Substitutions in a minibinder against CtsR

The starting design is a 63-residue minibinder that rests against the transcriptional regulator CtsR from Bacillota, using helix 1, the loop after it and helix 3. All structures here are computed, and the effect of each substitution is inferred from a model's assessment of the interface rather than measured.

Target sequence: MPNITDTIEEFLLKLLADSVSGAIEIQRGDIADMFSCAPSQINYVLQTRFVPERGFLVESRRGGGGYIRVTRLNTVPADTWQRALKYCSGGLSQETAAHIVESLYRAKLVSLRETKLMLSVVDRKVLRLDLPWRDELRAHLMRAMLGIMMITKEEE

Starting binder: MSPDQRRYIEAFGMTRSSSRDTRHAGLAGLVQLARETTDKDLRKRVRKQIPKARKRIAAVDAQ

This is the structural model for those sequences.
């Protein structure tokens, strides 16, 4: 059964994802009209789902007739992927690879199954090469997996 | 949620896209939905939204 709160959240997240600036401005009334719900339901979604603890800032605009501005804070998923790729630009140790994958998992960018697969593929027992080739191959494999997950995650 | 309600949400979201082509496709989608829907309450709401969306798109295009 569709939950109206989740549906409204998903809509706003999609608008934020398309935004170049990482921020959107929209009237509460337009959202309420579109979803056929009370304005108080929109306030509830904003107050519970778009909080600073989850990486969002919601502001009311002065004189805006119910306009709100929703901003994604500095924990933008694109920045997280870029940081992970940066660590893979040179040779990559197994310990560093584990930290990268754990950080992606904590950020909810990869699943537990994806985490386990990635770590097993890049394990020194699987690669079975001497340094520096082992760390160079690990980096290459990690970059390939990160690239595909970035693309397919956005398509889902 | 009805199929027409889903169409409304999608088209409205498109009118707010960063892409000019997508914004105009969204506006066209709202117009088409207003013509096609058999839901009188939905048609009324969509028709009210169309001029607002057109004005917003014109303002973005002018920047």

On binder helix 1, Ile9, Phe12 and Arg16 cover a hydrophobic patch made of target Phe11, Leu15, Ile26, Met34 and Phe35. In the binder's loop, Ser17 and Ser18 hydrogen-bond to target Asp18. Helix 3 presents Arg45, Gln49 and Lys52 to an acidic stretch around target Asp30 and Asp33. Each variant is built from, and compared with, the best design so far, called the baseline.

1. G13F puts a ring on binder Gly13, which only grazes target Phe11 and Leu15 from helix 1. The variant is much less likely to bind, by the model. No reliable bound arrangement emerges, perhaps because the helix lies too close to the target here to admit a large side chain.

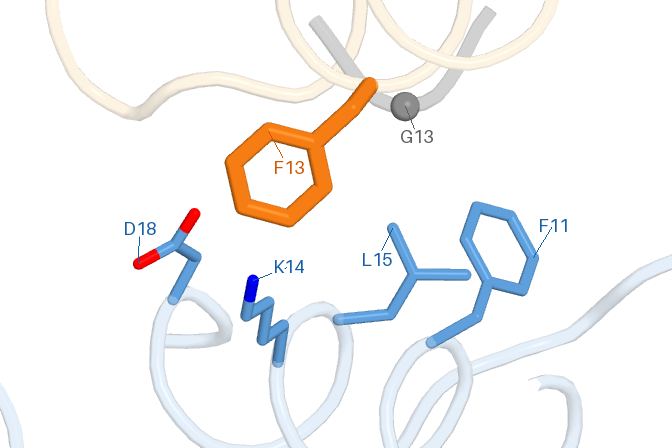
G13F beside target Phe11, Lys14, Leu15 and Asp18, with the old side chain in gray, the new one in orange and target residues in blue. Dashes in these pictures mark polar contacts in a single prediction; some don't hold up in repeat predictions, and the text doesn't count them.

2. I9L moves the branch point of binder Ile9, which packs against target Phe11, Met34 and Phe35. This is predicted to impair binding. Leucine keeps both phenylalanines but loses Met34, and hydrogen bonds from binder Tyr8, Ser18 and Gln49 also go. The change in shape may shift how the whole binder sits.

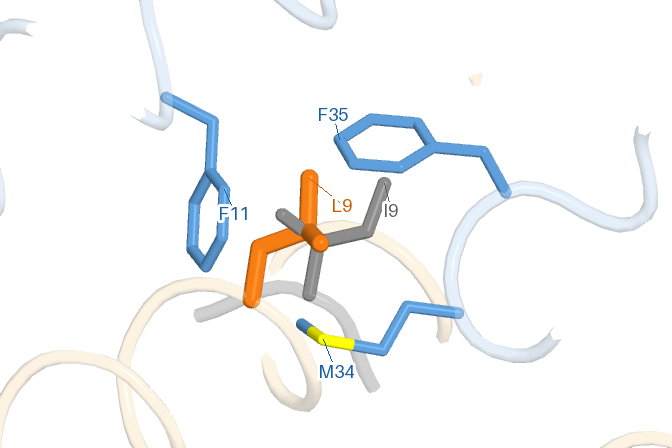
I9L with target Phe11, Met34 and Phe35.

3. Y8L replaces binder Tyr8 on helix 1, which hydrogen-bonds to target Asp33 and leans on Met34. The variant is predicted to bind more tightly and becomes the baseline. Leucine keeps only the Met34 contact. Binder Arg16 and Lys48 gain salt bridges to target Asp30 and Asp33, respectively. Binder Arg45 trades its hydrogen bond to target Ser36 for one to the Met34 backbone, and binder Lys52 loses its bond to target Gln27. Removing the ring plausibly lets nearby charges pair up better.

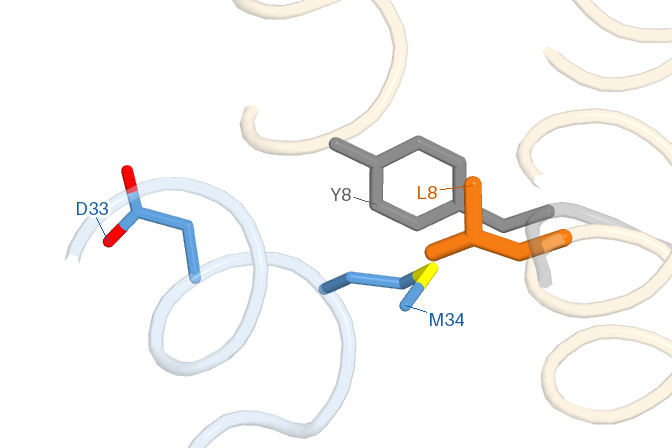
Y8L with target Asp33 and Met34.

4. I9A trims binder Ile9, which lies against target Phe11, Met34 and Phe35, to a methyl group. Predicted binding is much weaker. Alanine only brushes Phe11 and Met34, and binder Ser18 loses its bond to the target Asp18 backbone. The hydrophobic patch is probably left underfilled.

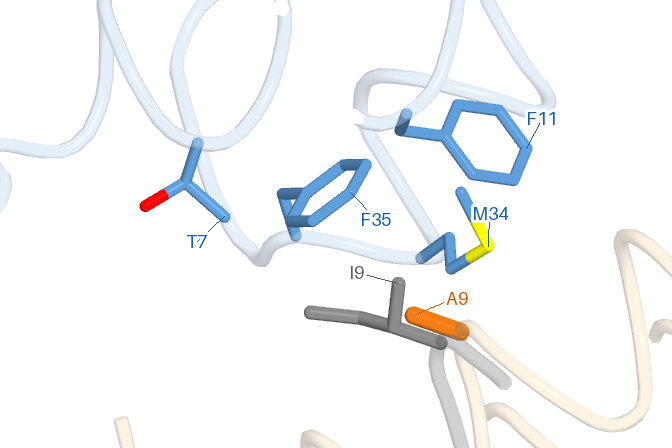
I9A with target Thr7, Phe11, Met34 and Phe35.

5. R16E reverses the charge of binder Arg16, which lies across target Leu15 and Ile26, bonds to the Glu25 backbone and pairs with Asp30. The model makes binding far less likely. It cannot place the binder with confidence, so any reason is tentative, but a short acid seems ill suited to a greasy surface bordered by other acids.

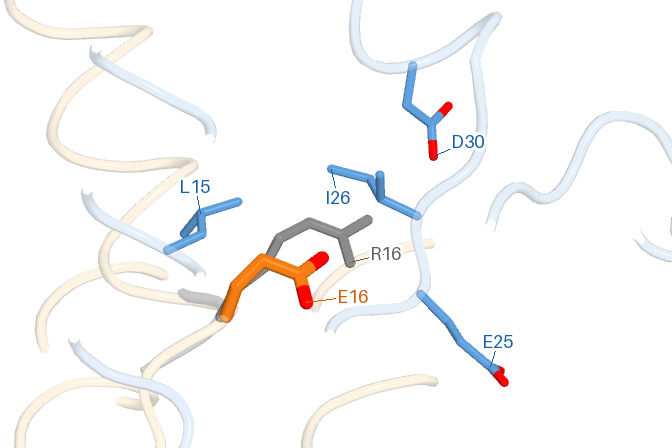
R16E with target Leu15, Glu25, Ile26 and Asp30.

6. S18A removes the hydroxyl of binder Ser18, a loop residue that hydrogen-bonds with target Asp18. The variant is predicted to bind more weakly. Alanine loses that bonding and just skims target Val20, suggesting that the hydroxyl helps hold the loop in place.

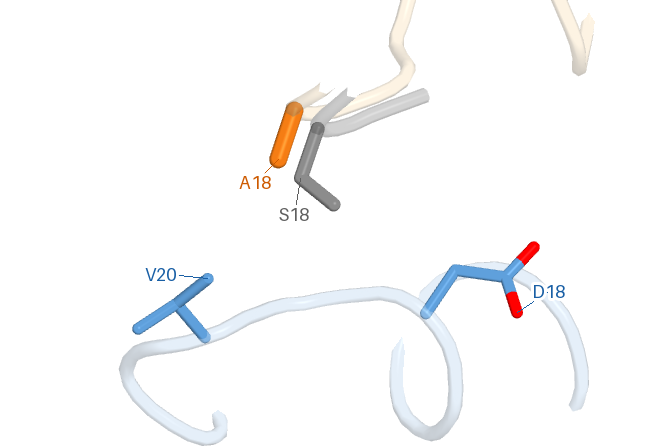
S18A with target Asp18 and Val20.

7. K52Y changes binder Lys52 on helix 3, a salt-bridge partner of target Asp30. Binding is much less likely, by the model. There is no dependable complex to inspect, and either the lost charge or the added bulk could be responsible.

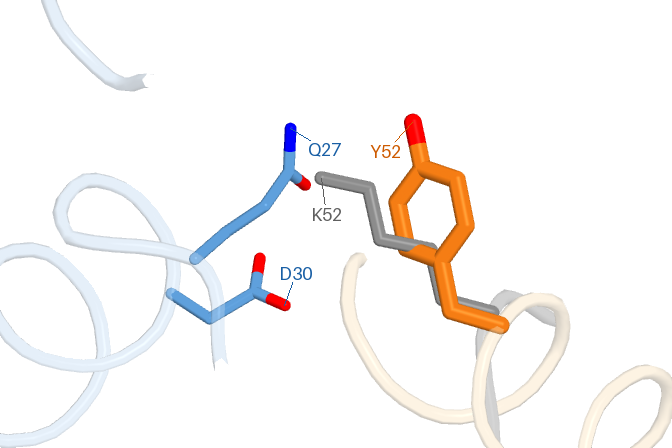
K52Y with target Gln27 and Asp30.

8. R45Q shortens and neutralizes binder Arg45, which bonds to the backbone of target Asp33 and Met34 and rests on Ser36. The substitution is predicted to impair binding. Glutamine packs against Asp33 and keeps that backbone bond, but not the others. Binder Met1 gains contact with target Phe35, while binder Arg16 loses its bridge to target Asp30. Arginine's reach and charge probably suit this acidic edge better.

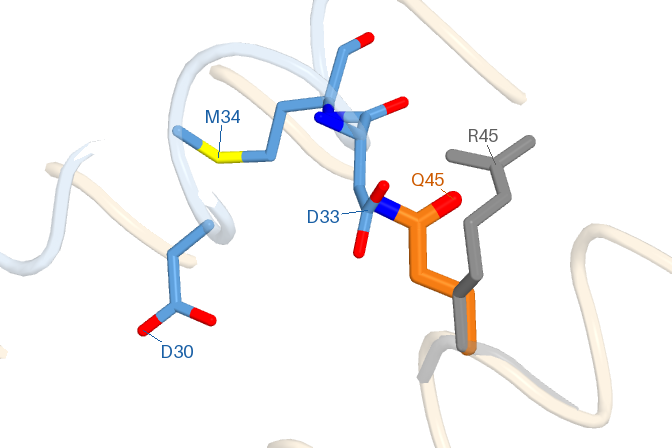
R45Q with target Asp30, Asp33 and Met34, the old binder superimposed on the new pose.

9. Q49I makes binder Gln49, which hydrogen-bonds to target Asp30, hydrophobic. Weaker binding is predicted. Isoleucine contacts target Asp33 and Met34 instead, and the binder loses both the Arg16 salt bridge and the Ser18 bond to the target Asp18 backbone. The new packing apparently does not repay the lost polar contacts.

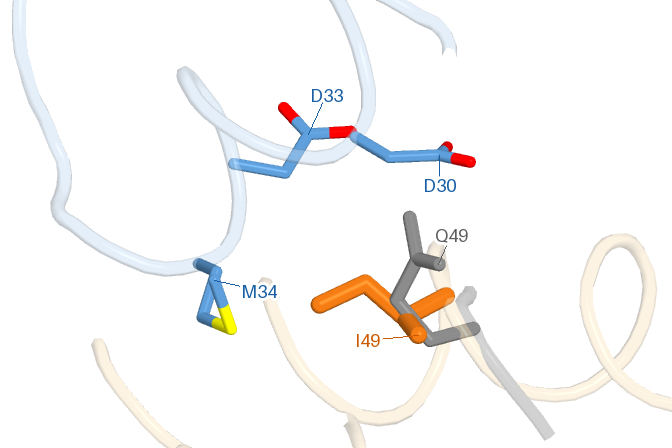
Q49I with target Asp30, Asp33 and Met34.

10. R16K keeps the positive charge where binder Arg16 meets target Leu15, Glu25, Ile26 and Asp30. The variant is predicted to bind much more weakly. Lysine retains the Glu25 backbone bond and Ile26 packing but loses Leu15 and the Asp30 bridge. Charge alone seems insufficient, and arginine's broad, flat end may matter for covering the surface.

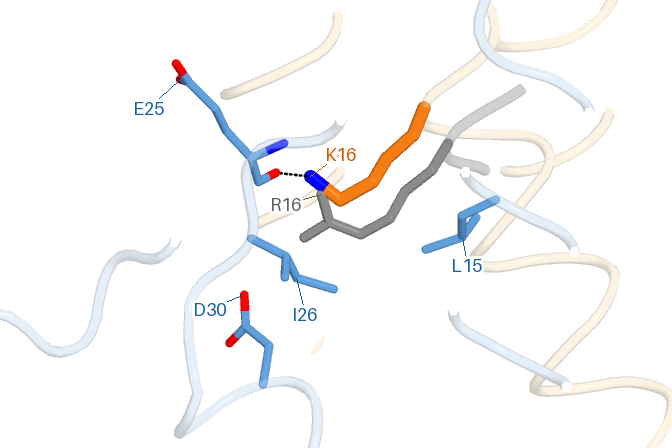
R16K with target Leu15, Glu25, Ile26 and Asp30.

11. I9T puts a smaller, polar residue where binder Ile9 meets target Phe11, Met34 and Phe35. The model finds this less likely to bind. Threonine touches both rings but not Met34, and binder Ser18 again loses its bond to the target backbone. Threonine shares isoleucine's beta branch but probably offers too little hydrophobic surface.

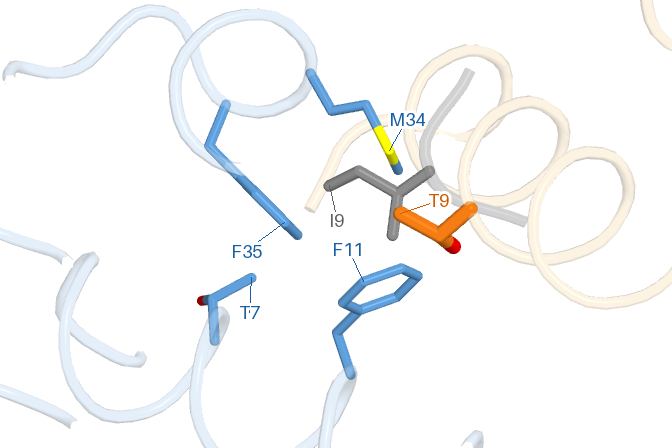
I9T with target Thr7, Phe11, Met34 and Phe35.

12. F12L removes the ring of binder Phe12, which sits among target Phe11, Ile26 and Met34. This is predicted to impair binding severely. The model settles on no convincing placement, possibly because leucine cannot fill the middle of the patch as the ring does.

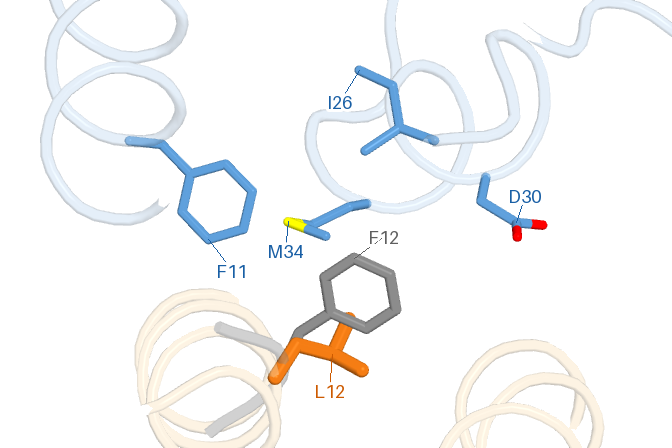
F12L with target Phe11, Ile26, Asp30 and Met34.

13. L8A shrinks binder Leu8, which rests on target Met34. The substitution is predicted to improve binding and is carried forward. Alanine hardly reaches Met34, but binder Gln5 gains a bond to the target Phe35 backbone, and binder Phe12 and Gln49 gain packing against target Asp30 and Met34, respectively. Binder Ile9 and Arg45 lose their contacts with target Met34. As with Y8L, less bulk here may let the neighbors settle more favorably.

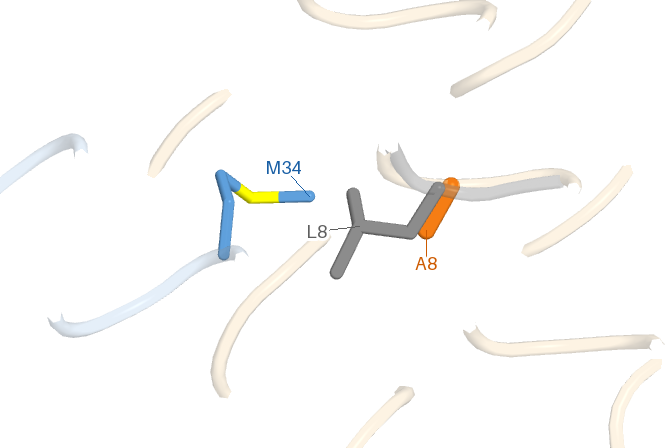
L8A with target Met34, the old binder superimposed on the new pose.

14. R16Y puts an aromatic ring in place of binder Arg16, which in this baseline covers target Leu15 and Ile26 and bonds to the Glu25 backbone, with no salt bridge. Tighter binding is predicted, and the variant becomes the baseline. Tyrosine keeps both hydrophobic contacts and gives up the hydrogen bond. Taken with the glutamate and lysine results, this suggests that covering Leu15 and Ile26 together matters more than carrying a positive charge.

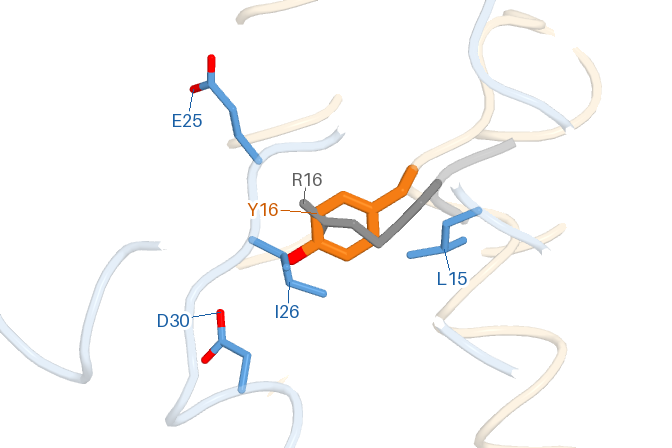
R16Y with target Leu15, Glu25, Ile26 and Asp30.

15. I9W greatly enlarges binder Ile9, now in contact with target Phe11 and Phe35. The variant is predicted to bind far more weakly. Tryptophan touches target Thr7 and Phe35 and bonds to the Met34 backbone, but loses Phe11. It is probably too large for the space that isoleucine occupies.

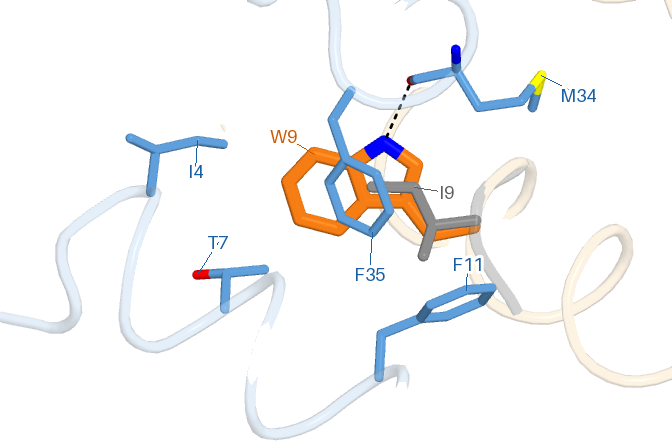
I9W with target Ile4, Thr7, Phe11, Met34 and Phe35.

16. I9A, this time in the binder carrying Ala8 and Tyr16, cuts back the side chain spanning target Phe11 and Phe35. Predicted binding is again much weaker. Only the Phe35 contact survives, so the need for hydrophobic bulk here appears to hold in both backgrounds.

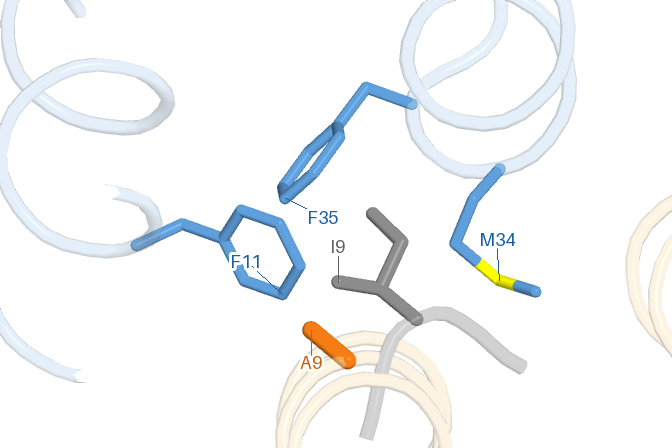
I9A with target Phe11, Met34 and Phe35.

17. I9Q places a flexible amide where binder Ile9 touches target Phe11 and Phe35. This is predicted to impair binding. Glutamine keeps Phe35 and loses Phe11, although binder Arg45 regains a hydrogen bond to target Ser36. A polar tip is probably a poor match for these rings.

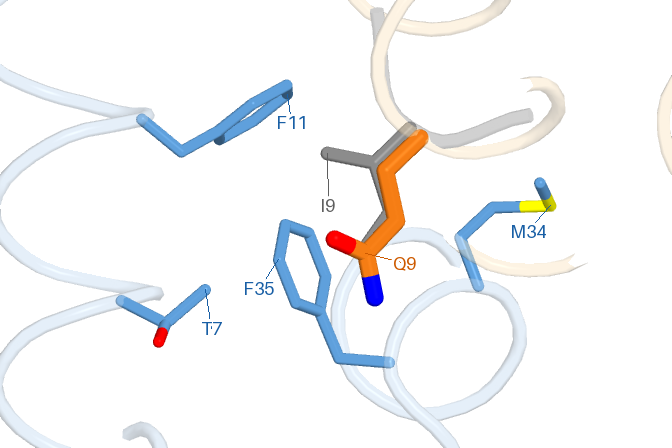
I9Q with target Thr7, Phe11, Met34 and Phe35.

18. G13P introduces proline at binder Gly13, which lightly touches target Phe11 and Leu15. By the model, the variant is far less likely to bind. Proline packs against Phe11, but binder Ile9 loses that same partner and binder Phe12 loses target Ile26. Proline may distort helix 1 or wedge it away from the patch.

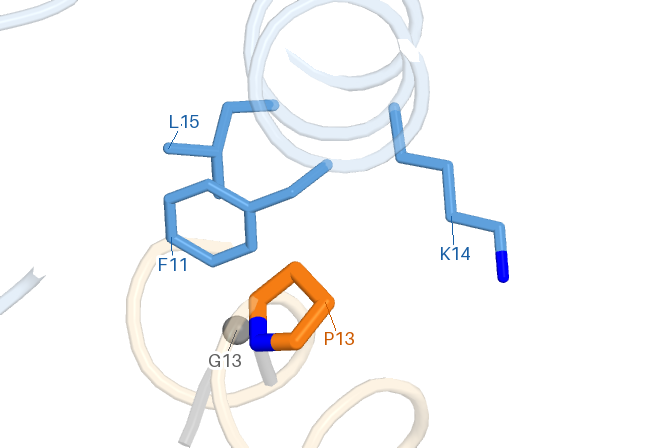
G13P with target Phe11, Lys14 and Leu15.

The best design overall is variant 14, which carries Y8A (by way of leucine) and R16Y. It is predicted to bind much more tightly than the start, and the model is confident of its interface.

Final binder: MSPDQRRAIEAFGMTYSSSRDTRHAGLAGLVQLARETTDKDLRKRVRKQIPKARKRIAAVDAQ

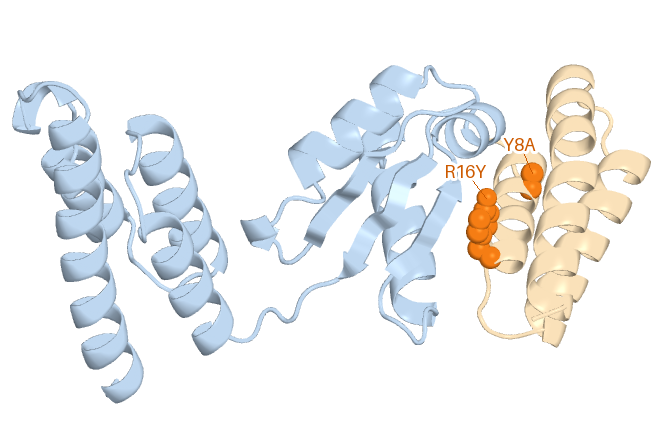
The final complex, with the target in pale blue, the binder in pale orange and side chains that differ from the start as orange spheres.

Against this face of CtsR, the predictions favor a helix that fits the hydrophobic patch closely. On the binder, that means isoleucine at position 9 for target Phe11 and Phe35, phenylalanine at 12 for target Phe11, Ile26 and Met34, and a broad side chain such as tyrosine at 16 for target Leu15 and Ile26. Their neighbors do best when small, with alanine at binder position 8 and glycine at 13.

Around that core, the predictions favor polar partners for the target's acids: binder Ser18 for target Asp18, binder Gln49 and Lys52 for target Asp30, and binder Arg45 for target Asp33. Binder Gln5, Ser17 and Lys48 also make polar contacts, though no variant tests them. The changes to avoid in the binder are bulk or proline at 13, reshaping Ile9, trading the ring at 12 for leucine, glutamate or lysine at 16, and removing the hydrogen bonds and positive charges along the acidic edge.